A valine on one of the target's helices sat at the heart of this site, where the binder's framework, CDR2 and CDR3 all met. The target was an aldehyde ferredoxin oxidoreductase C-terminal domain-containing protein from Vulcanisaeta, and the binder was a nanobody of 121 residues. Nothing was assayed: every structure and every effect on binding was a model's prediction.

Target sequence: MPLSTPPEPRDIKERILKRKGACSGSGCDAFAVWFGNEVAKYLWDHWGRELSRSGINWQKFLAILGNHTQELIDWAIRGTLSWDELLKIILGDTSIGATSTERRGGGILNYLG

Starting nanobody: QVQLVESGGGMVQPGGSLRLSCAASGFTVSDSSLSWVRRAPGKGPEWVSTIFDGGGPTSYAESVEGRFTISRDNAKNTLYLQMNSLKPEDTALYYCAKTRMIGFFLLFEYWGQGTQVTVSS

Computed backbone of the complex, before any changes:
Amino acid sequence: MPLSTPPEPRDIKERILKRKGACSGSGCDAFAVWFGNEVAKYLWDHWGRELSRSGINWQKFLAILGNHTQELIDWAIRGTLSWDELLKIILGDTSIGATSTERRGGGILNYLG
Amino acid sequence: QVQLVESGGGMVQPGGSLRLSCAASGFTVSDSSLSWVRRAPGKGPEWVSTIFDGGGPTSYAESVEGRFTISRDNAKNTLYLQMNSLKPEDTALYYCAKTRMIGFFLLFEYWGQGTQVTVSS
Repeated sequence: MPLSTPPEPRDIKERILKRKGACSGSGCDAFAVWFGNEVAKYLWDHWGRELSRSGINWQKFLAILGNHTQELIDWAIRGTLSWDELLKIILGDTSIGATSTERRGGGILNYLG
Repeated sequence: QVQLVESGGGMVQPGGSLRLSCAASGFTVSDSSLSWVRRAPGKGPEWVSTIFDGGGPTSYAESVEGRFTISRDNAKNTLYLQMNSLKPEDTALYYCAKTRMIGFFLLFEYWGQGTQVTVSS
């Protein structure tokens, strides 16, 4: 079943641009985690049910998004990638299994189920 | 063996405060990124806050910024979440987690059994 195409979250994008200027030194990690969680929450609210039916839990979804960090920057900060192009890149990612064999805390996957 | 044990949950009225604790063993809290995550009834997991290694920059979800404070006590190997101005929508099972970043995102490596926070009059 195809995933919907949610509208560009312009409010999130505006907050990303506003907060980008506060990033310095160790503050860049805090900004990055906040940025990532805001985008992940938005997409999961739209796709989470369908992704779960396809065997993609929250943690697998975060791993997929993490592989596209540069595209997220290009979309939200540089303005060189459109929202629609970003969604096509994320939805085209079929390499989900690359992270599944290295986990020591397998209980966290059960947490998200 | 990594272990995380949450405590300090309870029932509180709106506007109240609680401090959650997370006792860690099997690793040093100052060397790790640690996070609080919550799960409300009928909802998926929601990231709350992260404290990073190396002197501890912090990050908060928009819904809790200004009300919650993440901290750690390295001597006790313990993570804390100070929750002020609590609202009914903060009602959830709260977990602490040992986390690491992949790109902009946190992977939860280990987590505890959780401590229940209930905010109601």

Residues are numbered sequentially along each chain, without an antibody scheme. The valine was the target's Val33, initially surrounded by the binder's Trp47, Phe52, Met101 and Leu106. Nearby, Phe104 and Phe105 of CDR3 lay on a largely nonpolar helical surface, while framework Glu62 and Glu65 paired with target arginines. Each step mutated the incumbent, the best design so far, and was judged against it.

The first step changed Phe52 to Leu and Phe105 to His, and the design ranked far worse. It could not be placed on the target with confidence. The binder's Phe105 had covered the target's Gly36, Ala40, Leu62, Leu65, Gly66 and Leu72. A polar histidine plausibly suited that greasy patch poorly, although this step did not separate the two mutations.

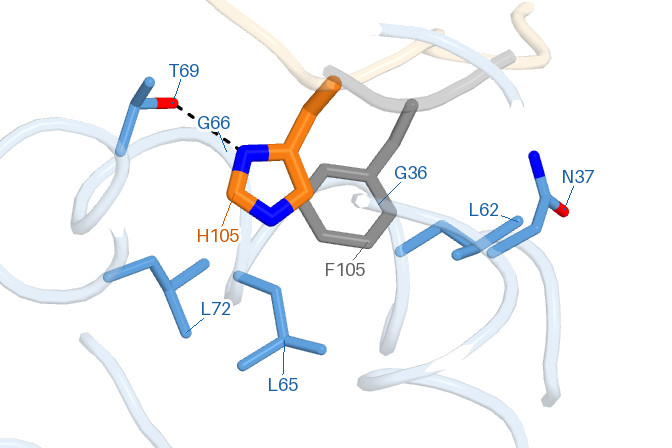
Phe105 to His, with the old side chain gray, the new one orange and target residues, including Gly36, Leu62, Leu65 and Leu72, blue. Here and below, any dashes link polar atoms that lie close in one sampled model; a bond that most other predictions lack is treated as absent in the text.

Mutating Phe52 to Thr left predicted affinity about the same. In CDR2, the ring had touched the target's Asp29, Ala30 and Val33, whereas threonine made no lasting contact. The binder shifted, its Trp47 trading the target's Trp34 and Asn37 for Ala30 and its Ile102 reaching the target's Ala63. Gains may have offset losses, and the starting design stayed.

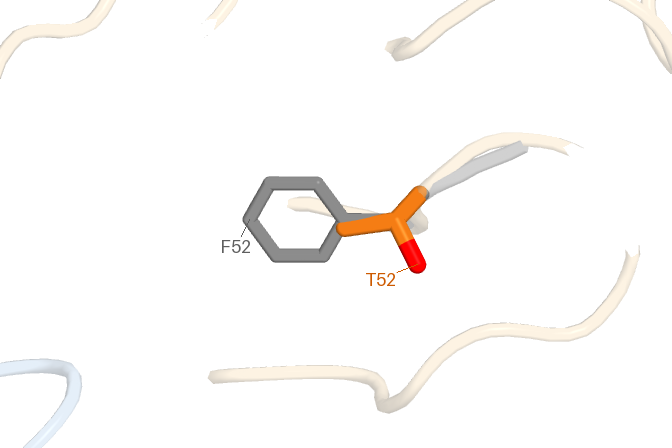
Phe52 to Thr, with the old binder laid onto the new pose and no target residue close enough to draw.

With Thr50 to Ile and Gly103 to Glu, the design ranked worse. The binder's Thr50 had only grazed the target's Val33, and its Gly103 the target's Gly66 and Thr69. Either larger side chain might have crowded the interface, but no reliable pose emerged to show it.

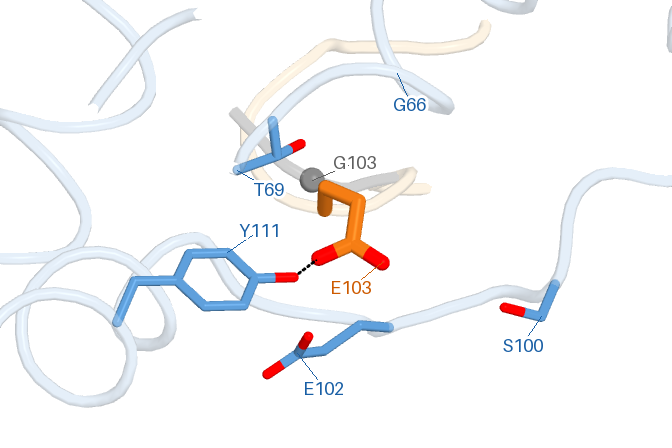
Gly103 to Glu, near the target's Gly66, Thr69, Glu102 and Tyr111.

Next came Phe52 to Leu with Phe104 to Val, and predicted affinity was higher. Leu52 kept the target's Asp29 and Val33 but released Ala30. Val104 kept the target's Ala32, Phe35 and Thr69, exchanged Ile73 for Gly36, and added a backbone hydrogen bond to Thr69. The pose shifted, bringing the binder's Thr50 and Ser59 onto Val33 and letting Ser59 bond to the backbone of the target's Trp34, at the cost of a framework salt bridge. The smaller side chains seemingly allowed a closer fit, and both were carried forward.

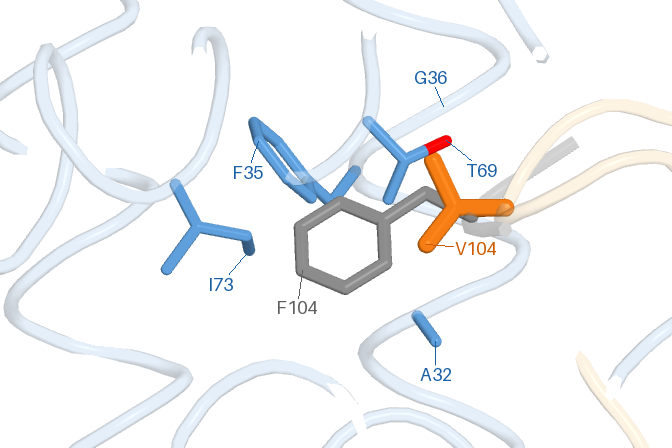
Phe104 to Val, among the target's Ala32, Phe35, Gly36, Thr69 and Ile73.

Changing Met101 to Tyr and Leu107 to Asn made predicted affinity far lower. These CDR3 residues had rested on the target's Val33 and Gln59 respectively, and the mutant's placement was uncertain. A rigid ring replacing flexible methionine, or an amide replacing nonpolar leucine, could have been responsible.

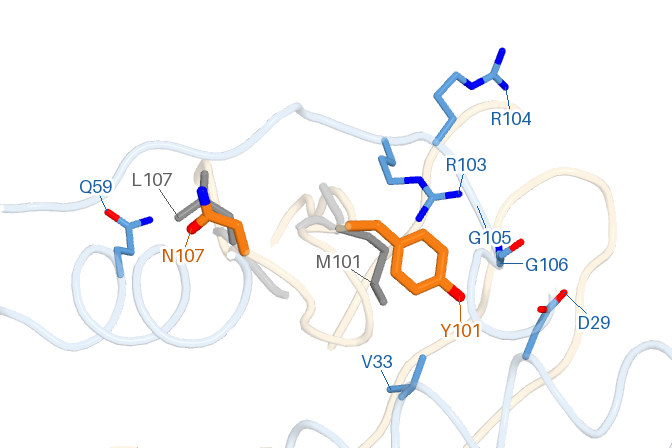
Met101 to Tyr and Leu107 to Asn, with the target's Asp29, Val33, Gln59 and Arg103.

Ser59 to Tyr, in CDR2, ranked worse. The serine had hydrogen-bonded to the target's backbone at Ala30 and Trp34, while tyrosine reached instead to the target's Asp29 and Gly107. The binder moved and gained polar contacts elsewhere, but its Trp47 left the target's Trp34 and Asn37, and its Thr50 left Val33. A short hydroxyl side chain apparently fitted this helix better.

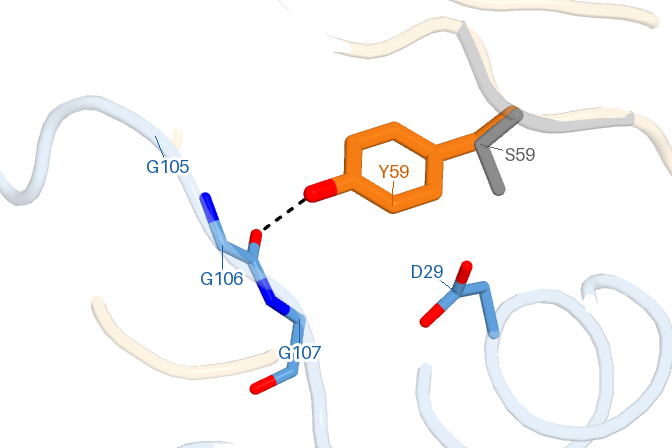
Ser59 to Tyr, with the old binder laid onto the new pose, beside the target's Asp29 and Gly105 to Gly107.

Predicted affinity was lower after Pro57 to Lys and Met101 to Asp. Lys57 kept proline's contact with the target's Ser26, adding a hydrogen bond there and a contact with Gly27. Asp101, however, lost methionine's hold on the target's Val33, and the binder's Leu52 slipped off it too. Uncovering that nonpolar side chain may have outweighed the lysine's gains.

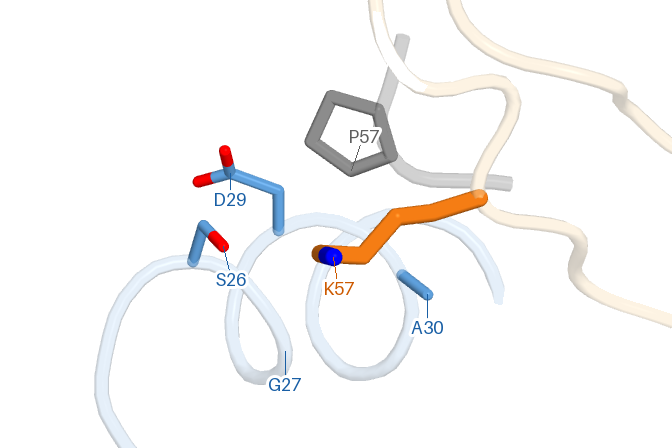
Pro57 to Lys, beside the target's Ser26, Gly27, Asp29 and Ala30.

Leu107 to Val ranked level with the incumbent and was not kept. The shorter side chain no longer reached the target's Gln59, while the binder's Glu62 met the target's Trp34 and its Arg100 formed a salt bridge with the target's Glu102. Leucine's contact with Gln59 therefore seemed replaceable.

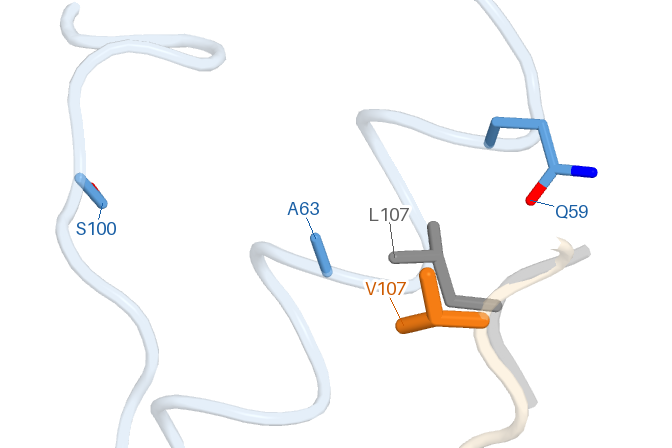
Leu107 to Val, with the target's Gln59, Ala63 and Ser100.

The step combining Met101 to Ser with Val104 to Arg ranked far worse, and yielded no trustworthy pose. Serine offered little to cover the target's Val33, and arginine put a long, charged chain where valine had nestled against the target's Ala32, Phe35 and Gly36. Either mismatch could have explained the drop.

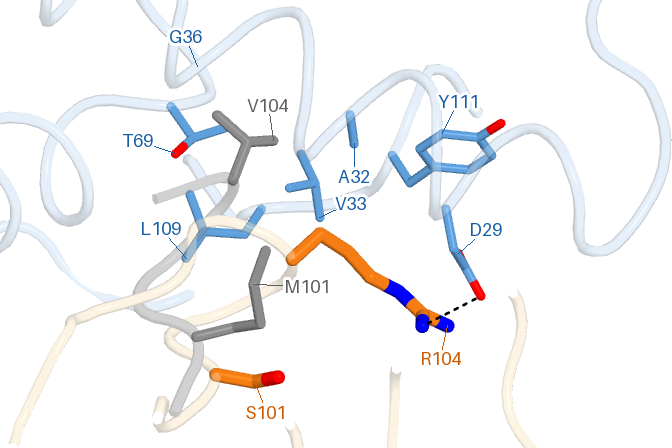
Val104 to Arg and Met101 to Ser, with the target's Ala32, Val33, Gly36 and Thr69.

Gly103 to Gln gave a lower predicted affinity. Glycine had only brushed the target, whereas glutamine lay against its Thr69. Meanwhile the binder's neighbouring Ile102 lost the target's Ala63 and Gly66, and its Thr50 lost Val33. Glycine probably helped by leaving room for the loop to settle.

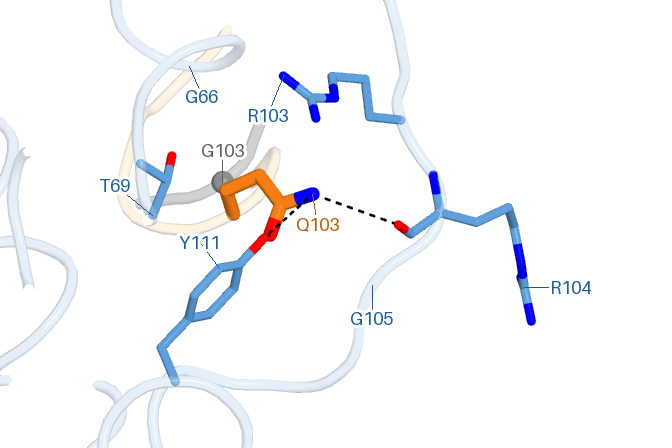
Gly103 to Gln, near the target's Gly66, Thr69, Arg103 and Tyr111.

Mutating Leu52 to Phe restored the starting residue, and the design ranked worse. Both side chains touched the target's Asp29 and Val33. With the ring, CDR3 gained contacts to the target's Glu102, but the binder's Thr50 left Val33 and its Ser59 lost the bond to the target's Trp34. This single mutation isolated an advantage for leucine, perhaps in letting its neighbours approach. It also pointed to His105 as the likelier problem in the first step.

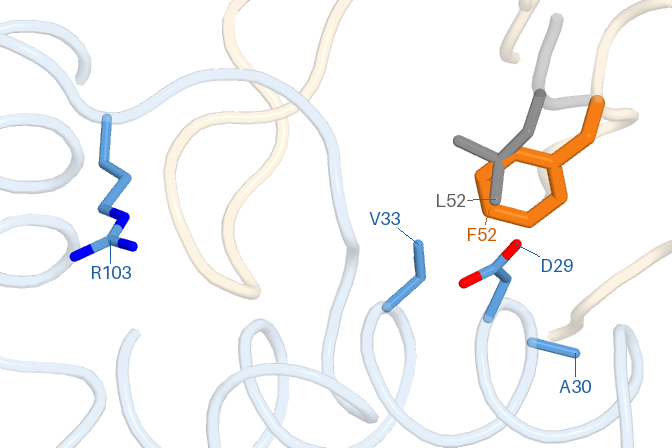
Leu52 to Phe, with the target's Asp29, Ala30, Val33 and Arg103.

Phe108 to Tyr, in CDR3, ranked better and gave the new incumbent. Like phenylalanine, tyrosine leaned on the target's Trp58 and made a backbone hydrogen bond to Gln59, but it also reached the target's Leu62. No bond from the added hydroxyl appeared, so fuller packing was the likelier explanation.

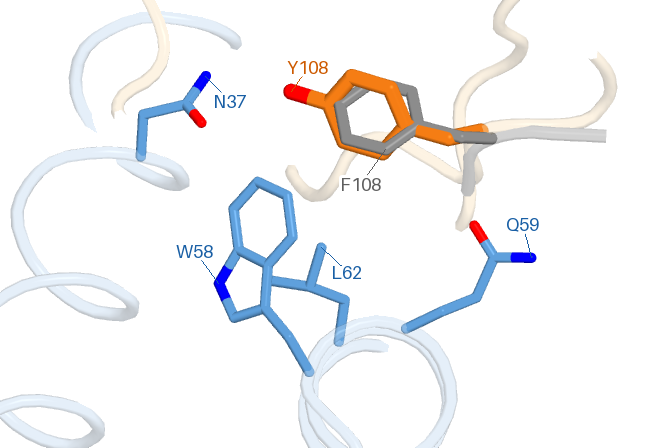
Phe108 to Tyr, with the target's Asn37, Trp58, Gln59 and Leu62.

With Ile102 to Leu, predicted affinity was higher, and the mutation was kept. Leucine retained the target's Ala63 and Gly66 and extended to Glu102 and Arg103 in a target loop. The binder's Val104 also gained the target's Ile108, while its Leu107 released Gln59. Since the two isomers differ only in branching, the benefit probably came from shape.

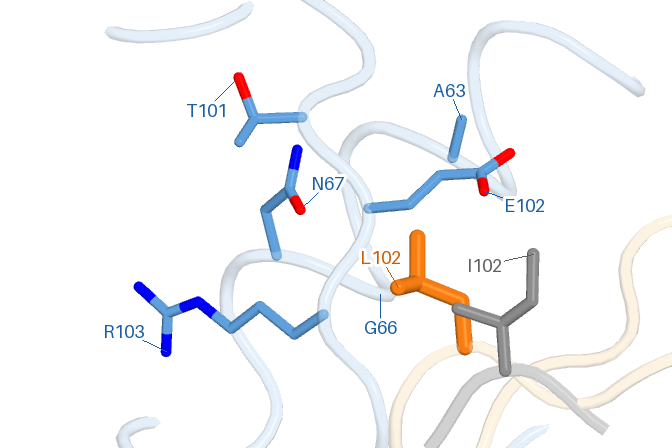
Ile102 to Leu, with the target's Ala63, Gly66, Glu102 and Arg103.

Together, Gly103 to Ser and Val104 to Thr ranked far worse. Ser103 touched the target's Thr69, but Thr104 kept only Ala32, losing the target's Phe35, Gly36, Thr69 and Ile108 along with the backbone hydrogen bond. Threonine is nearly valine's shape, so its polarity, or the new side chain next door, may have unseated the loop.

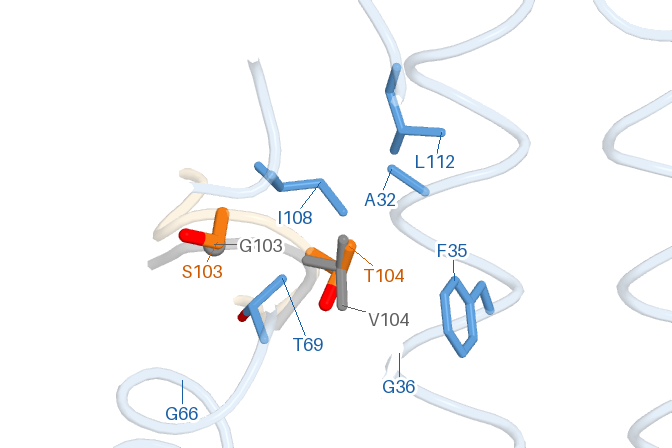
Val104 to Thr and Gly103 to Ser, with the target's Ala32, Phe35, Thr69 and Ile108.

Ser59 to Met left predicted affinity far lower. Methionine still touched the target's Ala30 and Val33, but had no hydroxyl for the bonds to the backbone of Ala30 and Trp34. The binder's Thr50 also lost Val33, and its Trp111 lost the target's Trp58. Nonpolar bulk appeared to be a poor substitute for those hydrogen bonds.

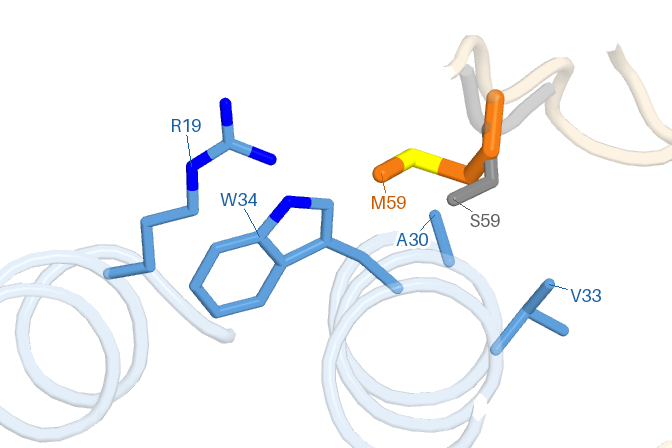
Ser59 to Met, with the target's Arg19, Ala30, Val33 and Trp34.

After Val104 to His and Tyr108 to Asn, the design ranked far worse. Both backbone hydrogen bonds survived, but His104 lost the target's Gly36 and Ile108, and Asn108 lost the target's Trp58 and Leu62. The binder's Trp111 and Thr50 came away from Trp58 and Val33 as well. Backbone bonds seemed insufficient without the surrounding packing, though neither mutation could be singled out.

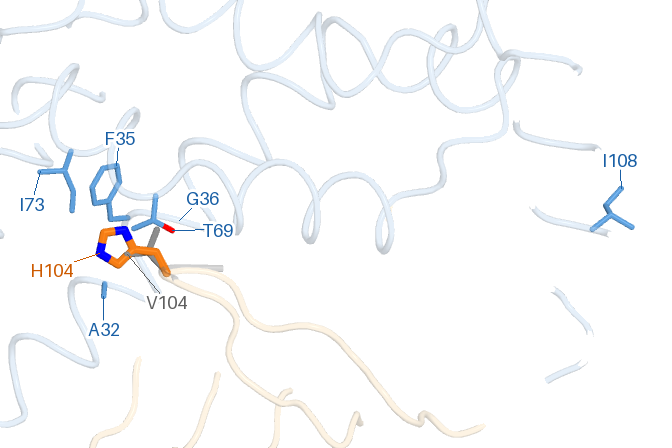
Val104 to His, among the target's Ala32, Phe35, Gly36, Thr69 and Ile108.

Pairing Ser59 to Phe with Val104 to Leu gave a far lower predicted affinity. Leu104 kept most of valine's contacts, exchanging the target's Gly36 for Ile73. Phe59 added the target's Asp29 but forfeited serine's hydrogen bonds, and the binder's Trp47, Thr50 and Leu52 all lost contacts. Earlier steps made position 59 the stronger suspect, without clearing the leucine.

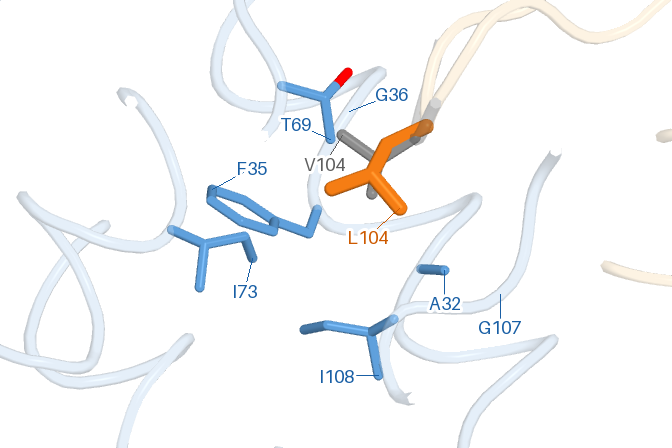
Val104 to Leu, among the target's Ala32, Phe35, Thr69, Ile73 and Ile108.

Arg100 to Tyr left the ranking essentially unchanged, and the incumbent stayed. The binder's arginine had formed a salt bridge with the target's Glu102. Tyrosine found no stable partner, though the binder's Leu107 regained the target's Gln59. The bridge may have been worth little, as is common when water competes for the charges.

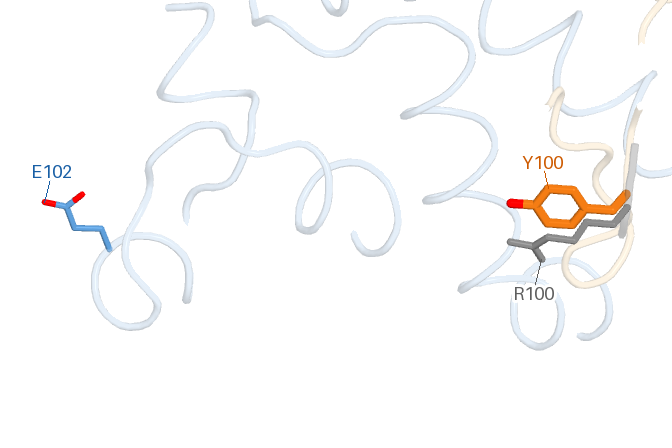
Arg100 to Tyr, beside the target's Glu102.

The best design overall thus carried Phe52 to Leu, Ile102 to Leu, Phe104 to Val and Phe108 to Tyr. It ranked far better than the start, and its interface was predicted with confidence.

Final nanobody: QVQLVESGGGMVQPGGSLRLSCAASGFTVSDSSLSWVRRAPGKGPEWVSTILDGGGPTSYAESVEGRFTISRDNAKNTLYLQMNSLKPEDTALYYCAKTRMLGVFLLYEYWGQGTQVTVSS

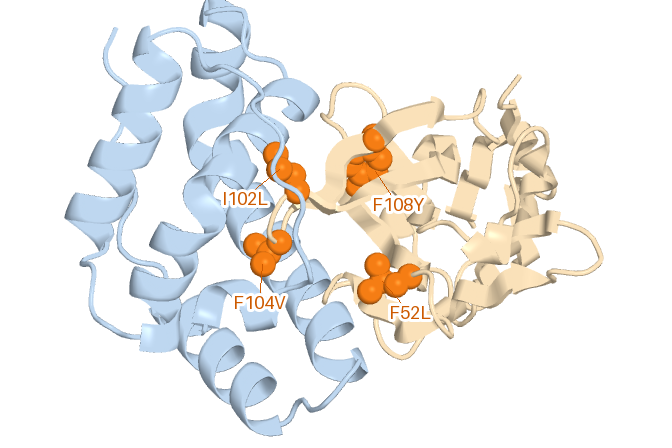
The whole final complex, with the target pale blue, the binder pale orange and the side chains that differ from the start as orange spheres.

Against this target, the predictions favored a closely fitted, largely nonpolar CDR3. That meant leucine at binder position 102, glycine at 103, phenylalanine at 105, and tyrosine at 108 against the target's Trp58 and Leu62. Compact valine appeared to suit position 104, although that position was never mutated alone. Around the target's Val33, they favored the binder's Leu52 over phenylalanine, Met101 left in place, and above all Ser59, whose hydroxyl bonded to the helix backbone. The framework supplied further contacts that no step tested: Trp47 on Val33, Val37, Pro45 and Trp111 on the target's Trp58, and glutamates facing the target's Arg15 and Arg19.

The predictions tolerated tyrosine at binder position 100 and valine at 107. They disfavored bulky residues at 59, and every design that gave 103 a side chain or put a polar or charged residue at 104 or 105. An added contact was seldom favored when it came with a loss of packing elsewhere, especially on the target's Val33.